Mutational analysis of a minibinder against Sulfolobaceae carbon monoxide dehydrogenase

The site on carbon monoxide dehydrogenase from Sulfolobaceae posed the problem of recognizing a largely nonpolar surface with no charged side chains. It consisted mostly of aliphatic residues, proline and glycine, leaving the backbone and a few polar side chains to offer hydrogen bonds. All structures and binding outcomes described here were computed, not measured.

Target sequence: MSNVAGEEKIINKERAIRFLSNYENLLKCTPGISKINNKEFSASVKVGPLNVEVQGTIVEHKVENNKVFDKIEVKGPGIIVTISTVVTIEDHKLSWEAEYELSGSLAKALENTITKQAKELTKQIISCSVSAINSSNNS

Starting 72-residue binder: NPPDEEVLRIARAVLKVALQEARENGRPPRMRLNFLKNILRYLRRIIREDPELREAAEELASQAEEILRRYG

In silico complex, binder last:
């Protein structure tokens, strides 16, 4: 099990909660996303230098006060990655934590490569989300 | 070339698992075979463009081609 956390500056707490409450926004901020059907999706992700098609499912999406919880299961060719995230939203700060659990026949052999990519992908999704939250049509 | 060496490592791991699945289950699953096709495409690039790793890539490509011929 591997963990990563971070913080971002946001302009508005209510916008952040509204944006992250809609799990489709999470999916739209996922690099390589393609076929979205409700809580299921396809994506092209990197395994080292290789582009690999994966199938994902949002297993849990929950909003409680100023916290947003997501659990996503991503199935690749011999590896299942379960990503559990908690985003805590304050007036001008977004704090996040992610936990990764790998299983499958290739998990031991490819753990470091997959975890590194999963961490990078998570940071990209958060950055995309924060950019959208902070963007304004009144600029 | 670090990306090419990483593909060789991935290829070795995937081939080992595919052979074990063939022994235990009669065949590798479709997704494993599809991943091997992806790997083989990259191995062929290494063979063309990376003389230092060419021999290793050729050996792995031959193994991947045999599995894909047999089960694909």
């Amino acid at each position: 099990m591997s963990n990563v956390a971070g913080e971002e500056k946001i302009i508005n707490k209510e916008r952040a909660i509204r944006f992250l409450s809609n799990y489709e926004n999470l999916l739209k901020c996922t690099p390589g996303i393609s076929k979205i059907n409700n809580k299921e999706f396809s994506a092209s992700v990197k395994v080292g230098p290789l582009n690999v098609e994966v199938q994902g499912t949002i297993v849990e999406h929950k909003v409680e006060n100023n916290k947003v919880f997501d659990k996503i299961e991503v199935k690749g060719p011999g590896i299942i990655v379960t990503i559990s995230t908690v985003v805590t939203i304050e007036d001008h700060k977004l704090s996040w934590e992610a936990e990764y659990e790998l299983s499958g026949s290739l998990a031991k052999a490819l753990e470091n490569t997959i975890t590194k990519q999963a961490k990078e992908l998570t940071k990209q999704i958060i950055s995309c989300s924060v950019s959208a939250i902070n963007s304004s049509n009144n600029s | 070339n670090p990306p090419d060496e990483e593909v060789l490592r991935i290829a070795r791991a995937v081939l080992k698992v595919a052979l074990q699945e063939a022994r235990e289950n009669g065949r590798p699953p479709r997704m494993r075979l599809n991943f091997l096709k992806n790997i083989l495409r990259y191995l062929r690039r290494i063979i063309r463009e990376d003389p230092e790793l060419r021999e290793a890539a050729e050996e792995l490509a031959s193994q991947a081609e045999e599995i894909l011929r047999r089960y694909g």

In the starting model, binder helix 1 laid P3, E6, V7, I10, V14 and V17 across target V47, P49, L50, L106 and L110, while E6 and R9 hydrogen-bonded to target T113. Helix 2 contributed M31, R32, F35, N38 and Y42, reaching from target P77 and S105 to P49 and N51. All mutations were in the binder, and each round was compared with the baseline, the best design up to that point.

Round 1. Relative to the baseline, M31S was predicted to strengthen the interaction. In helix 2, serine rested against target P77 as methionine had, suggesting that a long side chain was unnecessary, although the contacts did not explain the gain. M31S was carried forward.

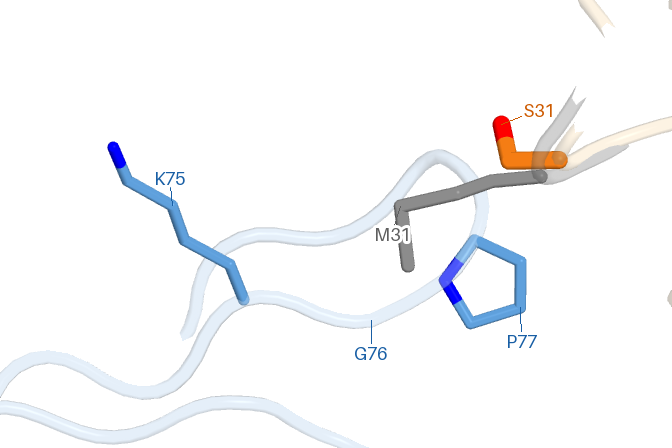
M31S beside target K75, G76 and P77, with the old side chain in gray, the new one in orange and target residues in blue. Each close-up shows one of several predicted models, with close polar atoms joined by dashes; some don't hold up in repeat predictions, and the text doesn't count them.

Round 2. According to the structural model, A13M+V14A greatly decreased binding. In helix 1, A13 had grazed target L106, A109 and L110, and V14 had packed against L106. The variant could not be placed reliably. Crowding by methionine or lost packing at position 14 may have been responsible, and neither mutation was kept.

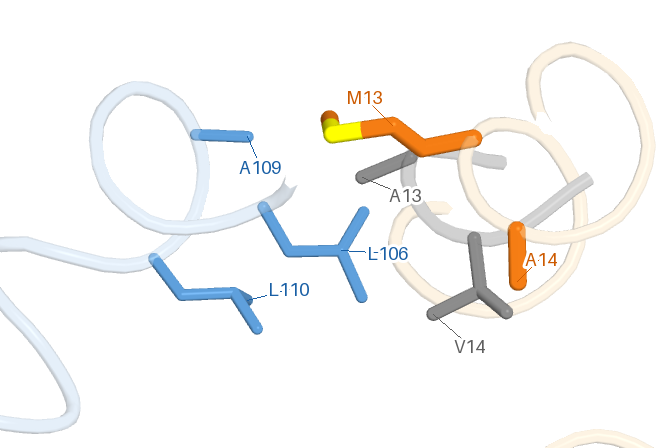
A13M+V14A with target L106, A109 and L110.

Round 3. With I39T+E58R included, the binder was expected to fall far short of the baseline. Position 39 in helix 2 only brushed target L50 before and after, and position 58 in helix 3 made no persistent contact. The contacts left the loss unexplained, though a hydroxyl beside leucine may have been unfavorable. The pair was dropped.

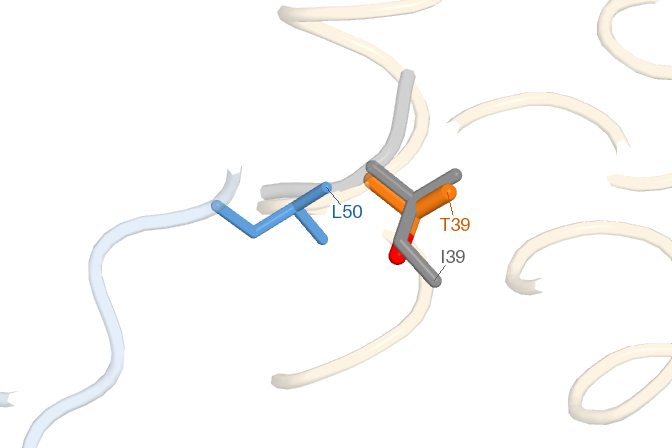
I39T with target L50.

Round 4. The predicted comparison of V7A with the baseline was a tie. Alanine in helix 1 still reached target P49 but no longer L50, while binder Y42 gained packing against P49 and lost a hydrogen bond to the target N51 backbone. Valine's extra reach appeared dispensable, but V7A was not adopted in this round.

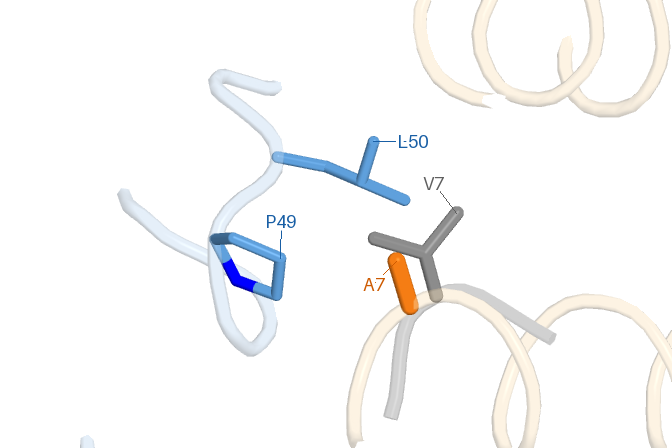
V7A with target P49 and L50.

Round 5. After F35Y, the binder was predicted to bind far more loosely. F35 in helix 2 had nestled among target L50, V52, P77 and L106, whereas the variant had no dependable binding mode. Tyrosine adds only a hydroxyl, which this nonpolar patch probably lacked the room or the hydrogen-bond partner to accommodate. F35 was retained.

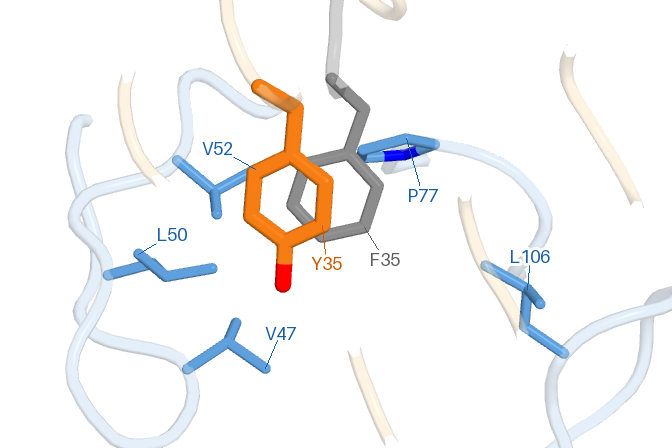
F35Y with target V47, L50, V52, P77 and L106.

Round 6. Relative to the baseline, F35L made the modelled interaction much weaker. Leucine kept target P77 but lost L50, V52 and L106, while binder I39 gained packing against L50. Hydrophobicity alone thus seemed insufficient without the ring's size and shape. The baseline stood.

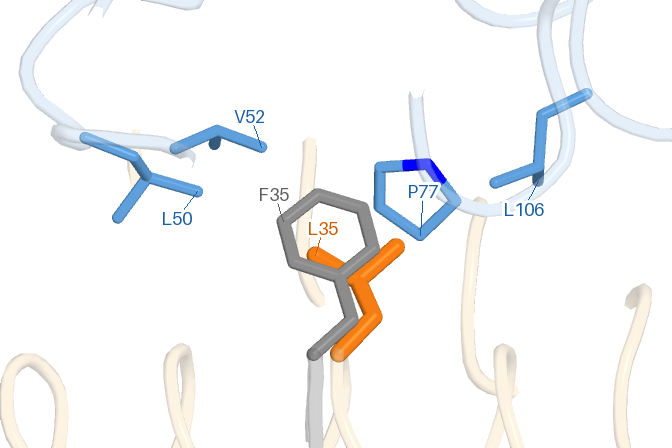
F35L with target L50, V52, P77 and L106.

Round 7. According to the model, E6L+F35E sharply decreased binding. No trustworthy complex emerged. E6 had lain against target P49 and hydrogen-bonded to T113, a bond that a leucine side chain cannot make, and F35E put a charge where the ring had met nonpolar residues. Either could have been costly, and both were discarded.

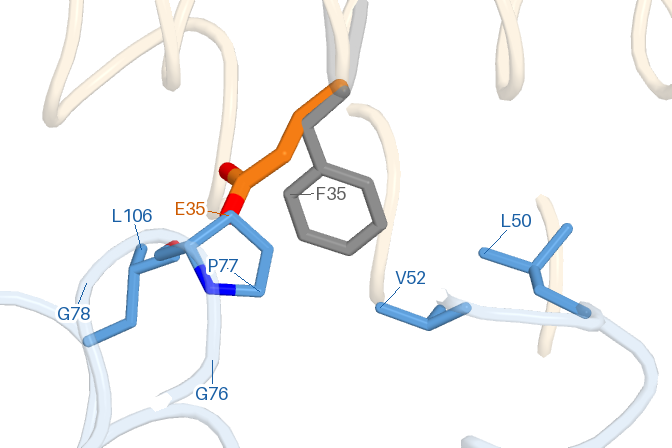
F35E, overlaid on the earlier design's pose, with target L50, V52, P77 and L106.

Round 8. With V14L+E21R, the binder was expected to underperform the baseline by a wide margin. In helix 1, V14 had contacted target L106 and E21 had skimmed S105, but the variant's placement was uncertain. Together with round 2, this hinted at a size preference at position 14, although neither round isolated it. The baseline was unchanged.

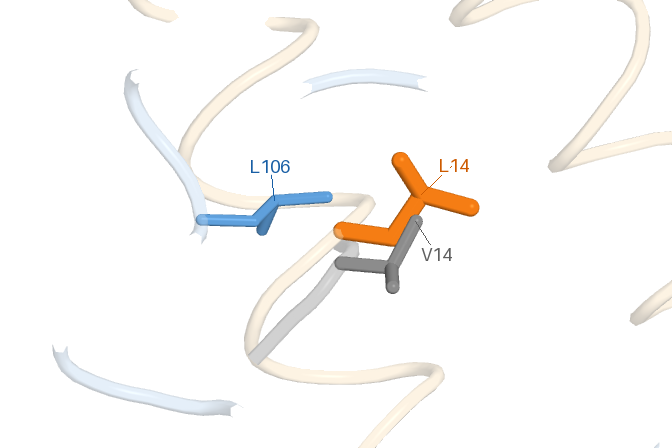
V14L with target L106.

Round 9. Between P3A+R32M and the baseline, the predicted advantage went to the variant. In helix 2, R32 had hydrogen-bonded to target S105 and the P77 backbone, whereas methionine packed against P77 and L106. In helix 1, A3 settled against target P49, which proline had only grazed. Binder I39 and Y42 gained packing against target L50 and P49, respectively, while binder F35 lost target L106 and Y42 lost its bond to the target N51 backbone. Nonpolar packing may have been worth more than the lost hydrogen bonds, but neither mutation could be credited alone. Both were carried forward.

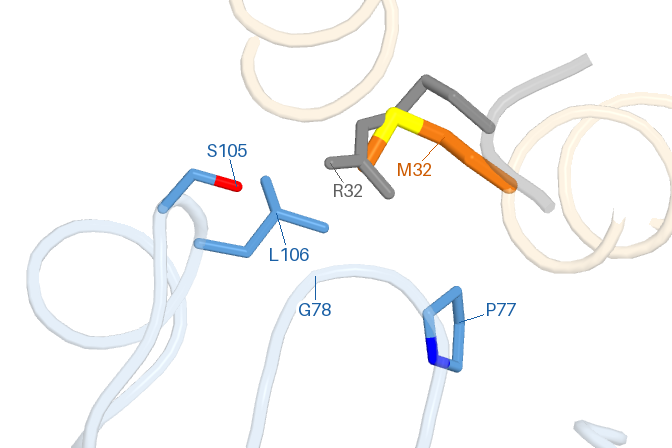
R32M with target P77, G78, S105 and L106.

Round 10. After V7A+G72D, the binder was predicted to bind more tightly. Position 7 drew back to a light touch on target P49 and L50, and binder A3 lost its packing against P49. Position 72, in the terminal loop, had no lasting target contact in either form. These contacts did not explain the gain, and V7A alone had been neutral on an earlier baseline. Both mutations were kept.

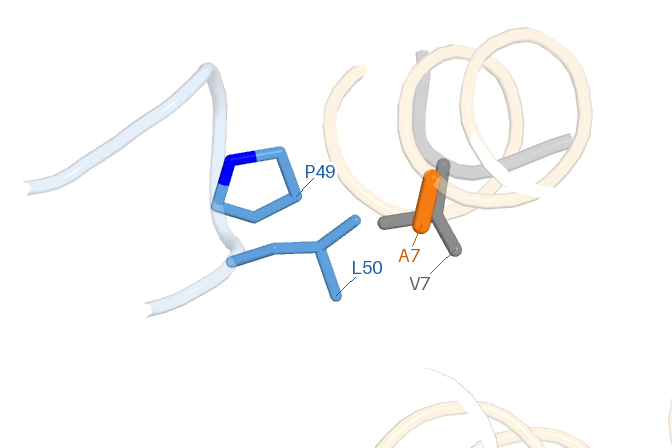
V7A with target P49 and L50.

Round 11. Relative to the baseline, A13M+F35E made the computed interaction far weaker. A13 had lightly touched target L106 and A109, and F35 had covered L50, V52 and P77. The variant found no convincing orientation. As in round 7, burying a carboxylate was a plausible penalty, though methionine may have contributed. The pair was rejected.

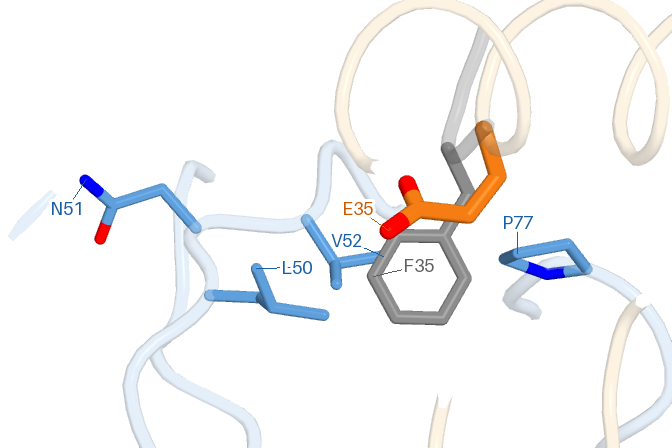
F35E with target L50, N51, V52 and P77.

Round 12. According to the model, A13L+Y42M greatly decreased binding. Y42 in helix 2 had lain across target P49 and L50, and A13 had sat close to L106 and A109. The new contacts could not be assigned with confidence. Losing the ring or enlarging position 13 could each have spoiled the fit, and neither mutation was retained.

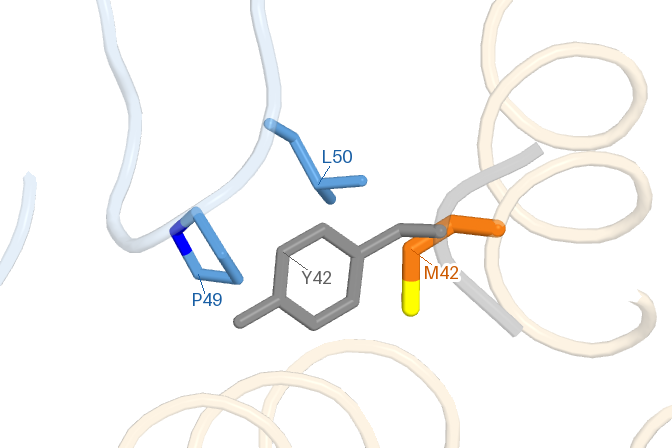
Y42M with target P49 and L50.

Round 13. With R9F+P51E, the binder was expected to track the baseline closely. In helix 1, R9 had hydrogen-bonded to target T113 and the A109 backbone, whereas phenylalanine leaned on L110. Position 51 in binder helix 3 remained without stable target contact. The new packing may have offset the lost bonds, and the baseline stood.

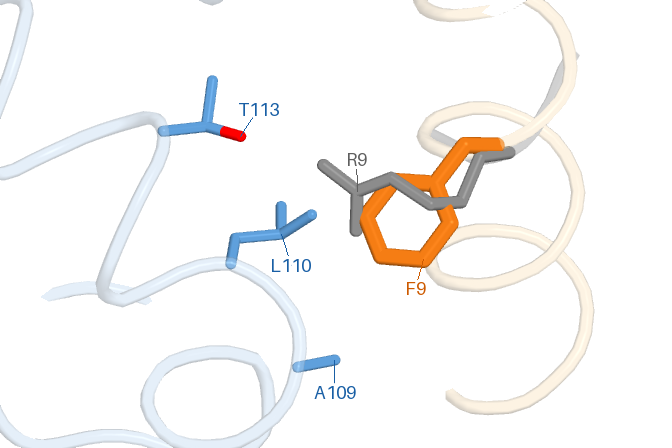
R9F with target A109, L110 and T113.

Round 14. Between A3Y+E6M and the baseline, the predicted advantage went to the baseline. In helix 1, Y3 packed against target P49, which alanine had merely brushed. M6 kept P49 and added target G48 but gave up glutamate's hydrogen bond to T113. That bond may have outweighed the added packing, though tyrosine's effect was not isolated. Both mutations were dropped.

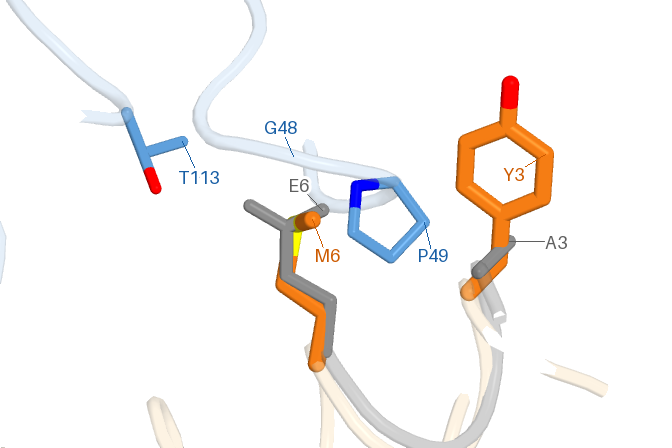
A3Y+E6M with target G48, P49 and T113.

Round 15. After L8I, the binder was predicted to bind as before. Neither isomer at this helix 1 position engaged the target steadily, consistent with a conservative change outside the interface. L8 was retained.

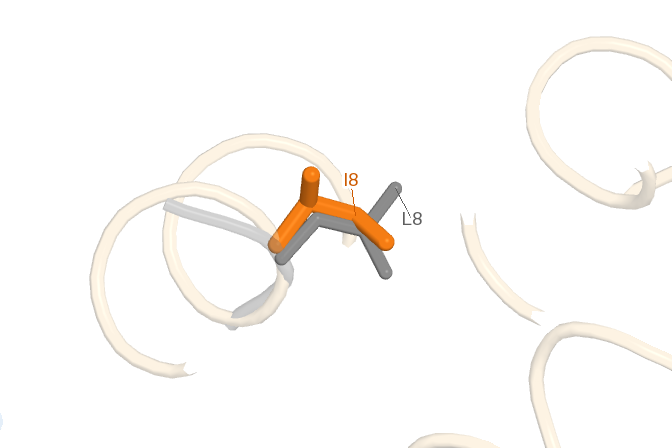
L8I, with no target residue near enough to be drawn.

Round 16. Relative to the baseline, A7V+R9F weakened the predicted interaction. V7 regained packing against target P49 and L50, and F9 traded arginine's hydrogen bonds for packing against A109 and L110. However, binder I10 lost its packing against target L110, as did binder I39 against target L50. Since R9F had been tolerated alongside A7 in round 13, the combined changes may have displaced neighboring contacts. Neither was kept.

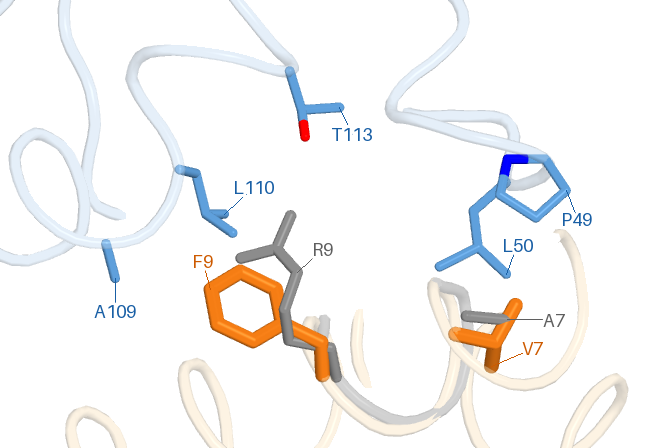
A7V+R9F with target P49, L50, A109, L110 and T113.

The best design overall came from round 10. It carried P3A+V7A+M31S+R32M+G72D, had a confidently modelled interface, and was predicted to bind far better than the starting design.

Final sequence: NPADEEALRIARAVLKVALQEARENGRPPRSMLNFLKNILRYLRRIIREDPELREAAEELASQAEEILRRYD

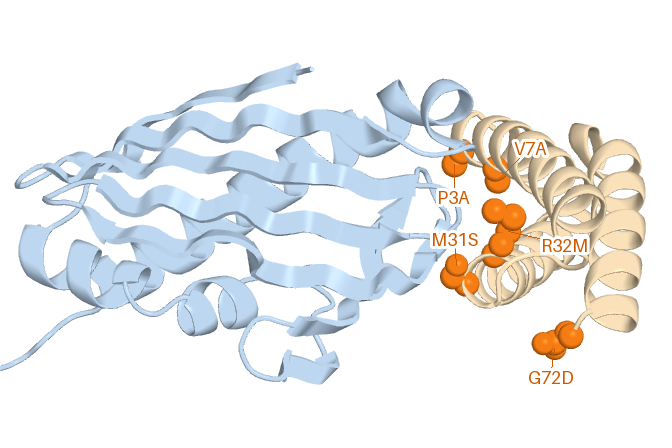
The final complex, with the target in pale blue, the binder in pale orange and side chains that differ from the start as orange spheres.

The predictions favored a closely fitted nonpolar face, with the clearest preference being phenylalanine at binder position 35, against target L50, V52 and P77. Around it, aliphatic I10, V14, V17 and I39 and aromatic Y42 covered target V47, P49, L50, L106 and L110. Beside target P77, a small serine was favored at binder position 31, as was methionine at 32 in combination with P3A. Polar binder residues E6, R9 and N38 supplied hydrogen bonds to target T113 and the A109 and N51 backbones, although R9 appeared replaceable in one setting. The roles of I10, V17 and N38 rested on modelled contacts alone, and alanine sufficed at positions 3 and 7.

The predictions argued most directly against tyrosine or leucine at binder position 35. Paired mutations also cautioned, less conclusively, against a charge there, bulk at 13, resizing V14, polarity at 39, and removing the Y42 ring or the E6 hydrogen bond.